Client: The target is 2,4-dihydroxyhept-2-ene-1,7-dioic acid aldolase from Rhizobium sp. Root1204.

Target sequence: MREATTRFATENGQKYLTQLCKHFAHKIDVTQSGDQGELRFSCGTGYLKAKSDGLHIRVLSPDDTNLNDTKSVIEDHLLRFAFRENAGPLVWYPVGSATVNFLEDKDDQD

Starting nanobody, numbered sequentially along the chain: QVQLVESGGALVQPGGSLRLSCAASGFTVSTVNMRWYRQAPGKEREWVAGMISDIGFTSYEDSVKGRFTISRDDARNTVYLQMNSLKPEDTAVYYCNVYLGIDYWGQGTQVTVSS

Predicted structure:
Amino acid sequence: MREATTRFATENGQKYLTQLCKHFAHKIDVTQSGDQGELRFSCGTGYLKAKSDGLHIRVLSPDDTNLNDTKSVIEDHLLRFAFRENAGPLVWYPVGSATVNFLEDKDDQD
Amino acid sequence: QVQLVESGGALVQPGGSLRLSCAASGFTVSTVNMRWYRQAPGKEREWVAGMISDIGFTSYEDSVKGRFTISRDDARNTVYLQMNSLKPEDTAVYYCNVYLGIDYWGQGTQVTVSS
Repeated sequence: MREATTRFATENGQKYLTQLCKHFAHKIDVTQSGDQGELRFSCGTGYLKAKSDGLHIRVLSPDDTNLNDTKSVIEDHLLRFAFRENAGPLVWYPVGSATVNFLEDKDDQD
Repeated sequence: QVQLVESGGALVQPGGSLRLSCAASGFTVSTVNMRWYRQAPGKEREWVAGMISDIGFTSYEDSVKGRFTISRDDARNTVYLQMNSLKPEDTAVYYCNVYLGIDYWGQGTQVTVSS
């Protein structure tokens, strides 16, 4: 399994989470619960979390070819929905082993 | 029994066009995600274009957007890459790819853009 994370800095994270979930709901398995969402594509799963500092995104895929597809579909749709923010491409960070990821998940300090 | 056979690579001048074909057997292209990659001499293989079937989504690497188009012909079980406005930096071996529990790659087809 391959994994990557990004954050789209915005005050509208919840709005874009809902838009992404609604857009894909007729094509793939989508779960939304409050400020969290899951998009289950054939190439991988996107985990969405709306926080005060933006929309946090984690993608999980079987390998690098699928991971690239999963990043591409989420990023392309998010940036289209967020066209008024004039954002550039997202910066994706690879996540270490499951052990490292478990120990170093500090994104939510609320 | 899964096979991918690329064809259509050629020597062309800058500004020219080519259409690559990827004939698939052992699976149905319309039900899976298909991809084009390329590898220039001395470089790692890099993604060029993809087709995600469950959502009908196509995507492209930034340097080829507007010039390359991925498509498929379901009756022929074949995926295409239409390449227009070719540049010397497009010179590479082009591979099609599918994931079916493991990654499958074709043998590749050489595209050379030179004056």

Consultant: All structures and binding effects discussed here come from computer modelling rather than measurement.

Client: What does R35T do in the nanobody's CDR1?

Consultant: Computed binding goes down sharply. R35 forms a salt bridge with the target's D69, hydrogen-bonds to N66 and rests against T65 and D69, all on a helix. The variant cannot be placed reliably, but short, neutral threonine presumably lacks the reach and charge for those contacts.

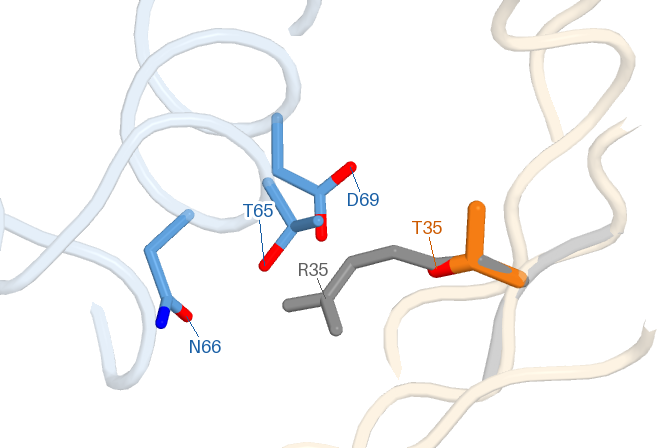
R35T overlaid on the earlier pose near T65, N66 and D69, with the old side chain gray, the new one orange and target residues blue. Dashes in these pictures mark polar contacts in a single prediction; the discussion ignores those that don't recur across predictions.

Client: And Y99G, in CDR3?

Consultant: It is predicted to be very damaging. Y99 lies against the target's loop residues P62 and D63 and the helical N66. Glycine has no side chain to cover that surface, which may be why no dependable binding arrangement emerges.

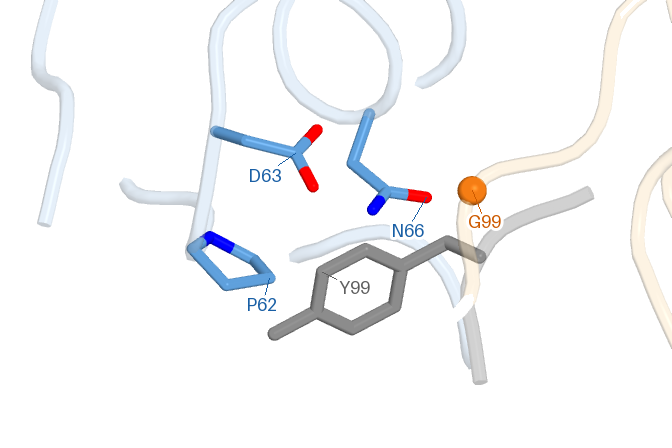
Y99G beside the target's P62, D63 and N66.

Client: What about D54E, in CDR2?

Consultant: The modelled interaction gets stronger. D54 hydrogen-bonds to the side chain and backbone of the target's loop residue S42. Glutamate keeps both bonds and adds packing against I28, F41 and S42, so its extra methylene seems to supply useful surface with the same charge. This design becomes the running best.

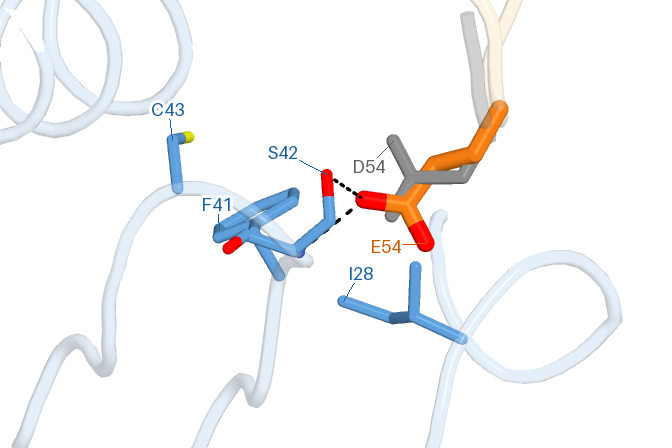
D54E with the target's I28, F41, S42 and C43.

Client: With E54 in place, how does F57Y fare in CDR2?

Consultant: It is computed to be unfavorable. Both rings sit against the target's helical S72, V73, D76 and H77, and tyrosine adds hydrogen bonds to S72 and D76. The nanobody's N33 also gains one to D69. However, R35 loses its hydrogen bond to target T65 and its packing on D69, and framework Y37 loses contact with T65. Those losses may outweigh the new bonds, and F57 stays.

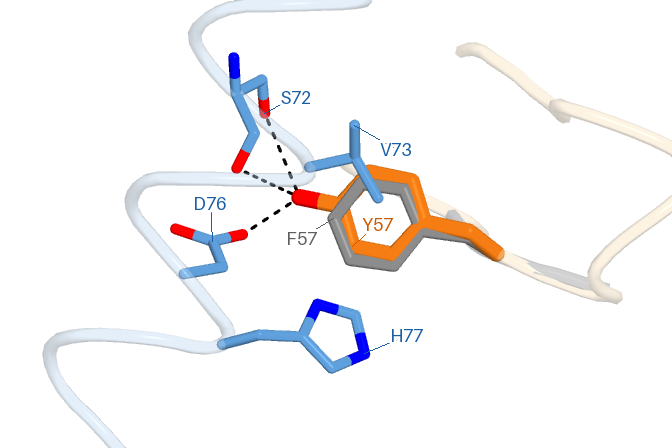
F57Y against the target's S72, V73, D76 and H77.

Client: What happens with R35M?

Consultant: Predicted binding drops steeply, and the pose becomes uncertain. In the running best, R35 hydrogen-bonds to the target's T65 and N66 and pairs with D69. Methionine is long but can supply neither the charge nor those bonds, suggesting that length alone is insufficient.

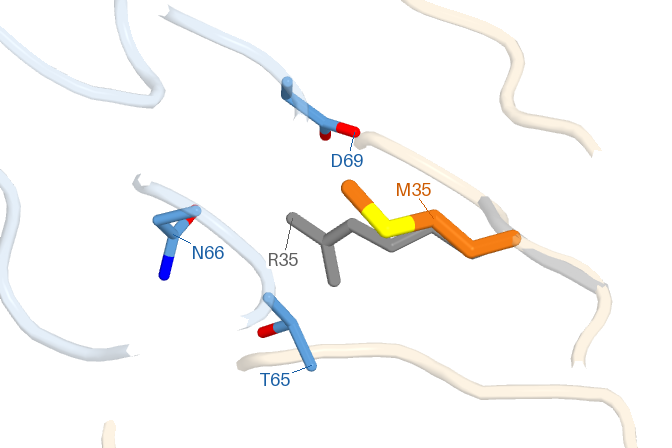
R35M superimposed on the earlier pose, with the target's T65, N66 and D69.

Client: And V32A, in CDR1?

Consultant: Computed binding goes down. Neither valine nor alanine makes a lasting contact with the target here, so the contacts do not explain the result. Valine might help support the loop's shape.

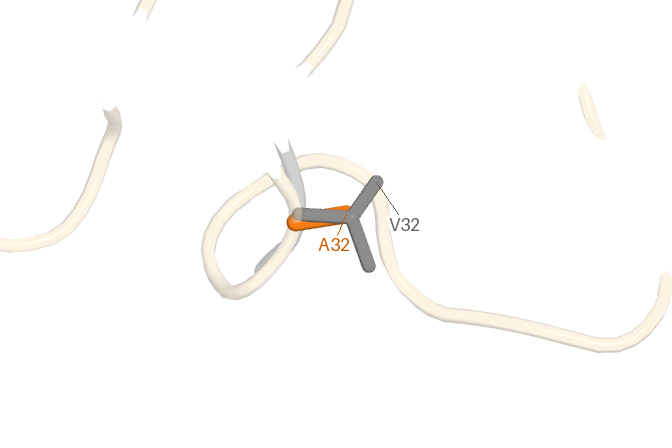
V32A, with no target residue close enough to be drawn.

Client: What about I55V in CDR2 together with I102E in CDR3?

Consultant: The pair is predicted to impair binding. I55 touches the target's K27, F41 and V73. Valine trades V73 for F24 and gains a hydrogen bond to K27 through its backbone, while the nanobody's N33 loses its bond to target S42. Position 102 has no persistent target contact in either form. The setback cannot be assigned to either mutation, and neither is kept.

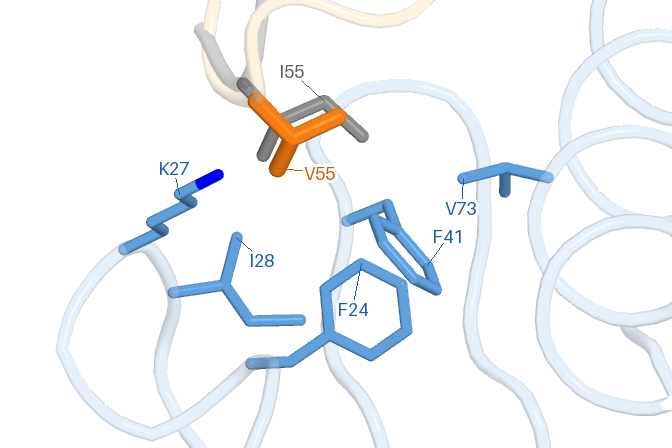
I55V among the target's F24, K27, I28, F41 and V73.

Client: How about I52N in CDR2, combined with Y99G?

Consultant: The modelled interaction gets much weaker, with no trustworthy pose. I52 normally rests on the target's D69 and V73, and Y99 covers P62, D63 and N66. Polar asparagine could suit V73 poorly, but Y99G alone is already very damaging in the starting design's predictions, so this says little about I52N.

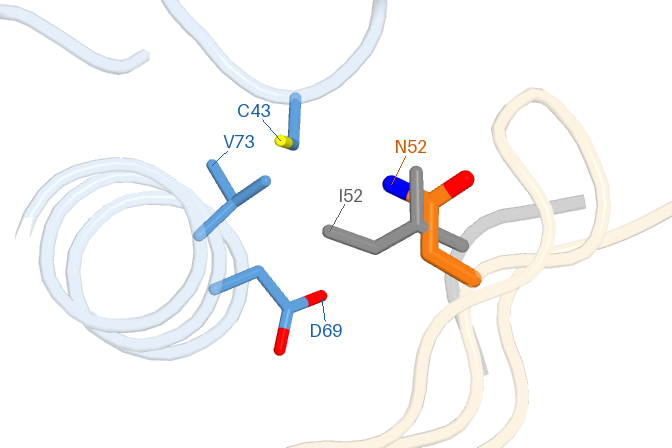
I52N near the target's C43, D69 and V73.

Client: What does Y99D do?

Consultant: It is computed to be strongly unfavorable. The ring's packing on the target's P62, D63 and N66 disappears, and a negative charge sits near D63. Around target T65, the nanobody's R35 loses a hydrogen bond and Y37 swaps packing for one. Nanobody D103 no longer lies close to D63. Since glycine also fares badly, the missing ring is a likely common cause, perhaps compounded here by repulsion.

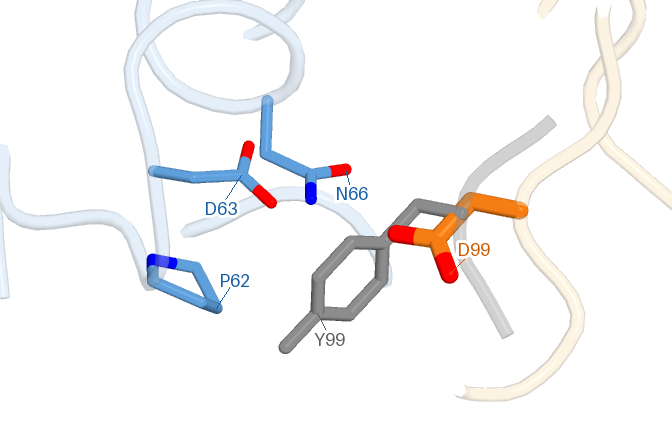
Y99D facing the target's P62, D63 and N66.

Client: And D103M, also in CDR3?

Consultant: Computed binding falls a long way. D103 is near the target's like-charged D63, but it also hydrogen-bonds to T65 and packs against it. Methionine keeps only the packing. In the nanobody, R35 loses its bond to T65, and framework W47 and W105 lose contact with target N68 and T65, respectively. Y37 gains a bond to T65, but neither that nor removing the charge appears to compensate.

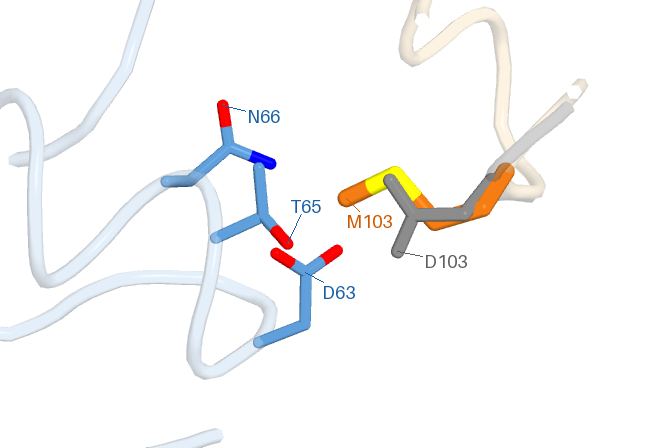
D103M beside the target's D63, T65 and N66.

Client: What if V32A and F57Y come together?

Consultant: Predicted binding goes down, as it does with each alone. A32 stays clear of the target, and Y57 again adds hydrogen bonds to the target's S72 and D76. The nanobody's R35 and Y37 lose the same T65 and D69 contacts as with F57Y alone, suggesting that the tyrosine disturbs that patch.

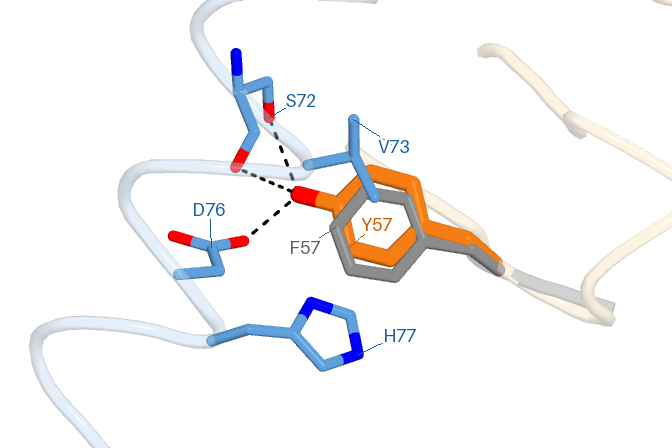
F57Y in the double mutant, with the target's S72, V73, D76 and H77.

Client: How does D103T fare?

Consultant: The modelled interaction gets weaker, though less so than with methionine. Threonine replaces the like-charge pairing with a hydrogen bond to the target's D63, but gives up both contacts with T65. The nanobody's R35 also loses its bond to T65, and Y99 its packing on D63. Both replacements suggest that holding T65 matters more than relieving the repulsion. The running best still carries only D54E.

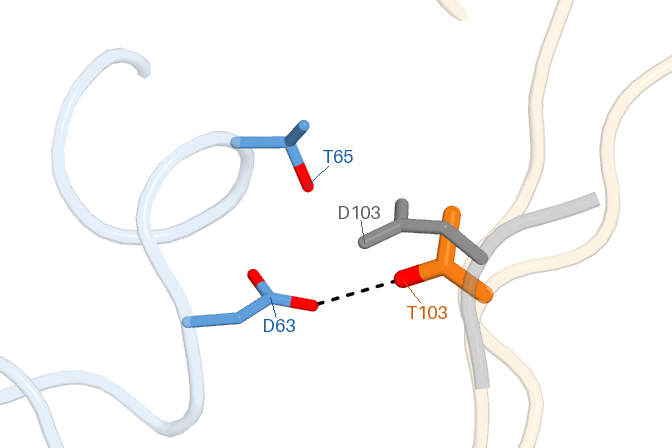
D103T with the target's D63 and T65.

Client: What about S53P with I55V, both in CDR2?

Consultant: Together they are predicted to improve binding greatly. Position 53 makes no sustained target contact as serine or proline. Valine again exchanges the target's V73 for F24 while keeping K27 and F41. The nanobody's N33 switches its hydrogen bond from target S42 to D69, and E54 loses its packing on F41. Proline restricts the backbone and might steady a useful loop shape, but neither mutation is tested alone, so the credit belongs to the pair. Both join E54 in the running best.

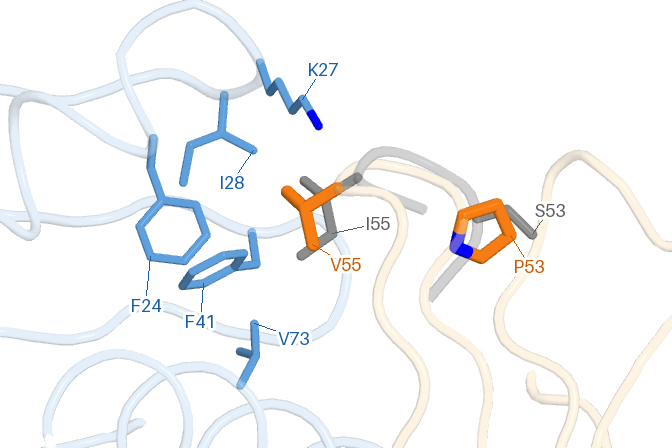
S53P and I55V, with the target's F24, K27, I28, F41 and V73.

Client: On that design, what does R35Y do?

Consultant: It is predicted to be highly damaging, and the nanobody's placement becomes doubtful. Tyrosine can hydrogen-bond, but it cannot replace arginine's salt bridge to the target's D69. Its rigid ring is probably also ill suited to bonding with both T65 and N66.

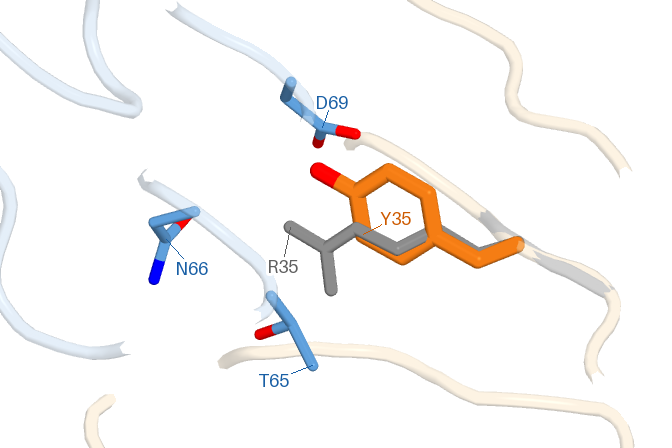
R35Y laid over the earlier pose, near the target's T65, N66 and D69.

Client: And R35K?

Consultant: Computed binding goes down heavily. Lysine retains the salt bridge to the target's D69 and the packing on T65, but loses both hydrogen bonds, to T65 and N66, and the packing on D69. Elsewhere in the nanobody, N33 switches back from target D69 to S42, I52 gains contact with C43, and E54 loses I28. Charge alone seems insufficient: arginine's branched guanidinium group can engage several partners at once.

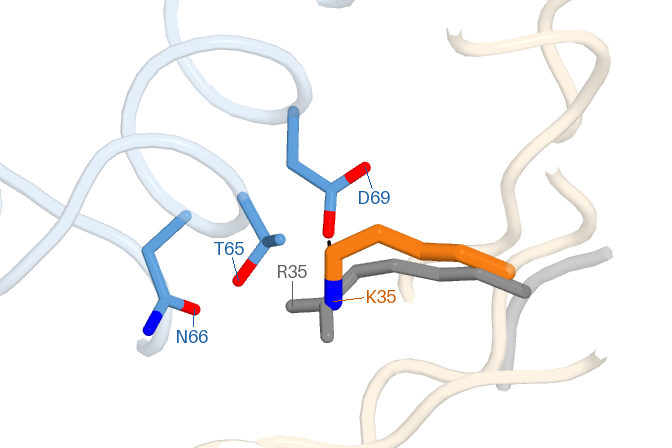
R35K with the target's T65, N66 and D69.

Client: What happens with E54D?

Consultant: The modelled interaction gets far weaker. E54 touches the target's I28 and hydrogen-bonds to the side chain and backbone of S42, whereas the aspartate variant yields no reliable pose. Aspartate makes those bonds in the starting design, so the loop containing P53 and V55 may depend more on glutamate's reach.

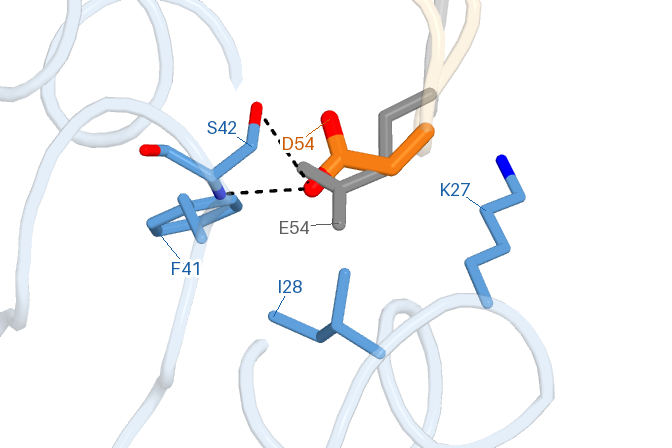
E54D near the target's K27, I28, F41 and S42.

Client: Which design is best overall?

Consultant: The one carrying S53P, D54E and I55V. Its predicted binding is far stronger than the starting nanobody's, and its interface is modelled with confidence.

Final sequence: QVQLVESGGALVQPGGSLRLSCAASGFTVSTVNMRWYRQAPGKEREWVAGMIPEVGFTSYEDSVKGRFTISRDDARNTVYLQMNSLKPEDTAVYYCNVYLGIDYWGQGTQVTVSS

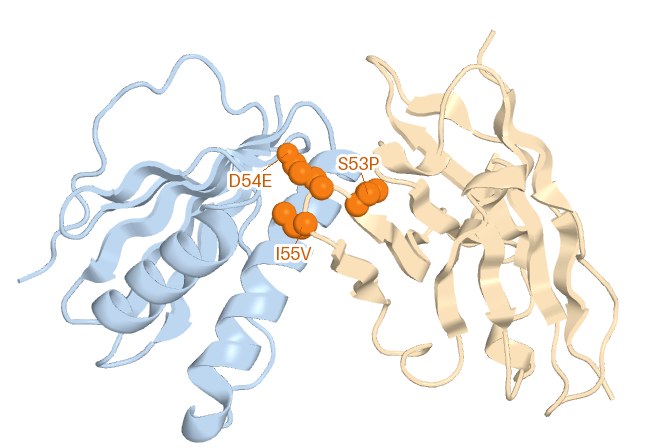
The whole final complex, with the target pale blue, the nanobody pale orange and side chains that differ from the start shown as orange spheres.

Client: So what does this target want from a binder?

Consultant: The predictions favor a network around the target's T65, N66 and D69, centered on arginine at nanobody position 35. Aspartate at 103 bonds to T65 despite the nearby D63, and tyrosine at 99 covers P62, D63 and N66. Nanobody N33, Y37, W47 and W105 also contact this helix, though they are never varied.

In CDR2, the predictions favor glutamate at 54 to reach the target's S42 and I28, and proline at 53 paired with valine at 55, which meets F24, K27 and F41. Phenylalanine at 57 suits the target's helical surface from S72 to H77. Nanobody I52 lies on target D69 and V73, but is never tested alone.

The predictions argue against replacing R35, even with lysine, stripping the ring from 99, shortening E54 or trimming V32. They also disfavor gaining a hydrogen bond or removing a like charge when that costs contacts with the target's T65.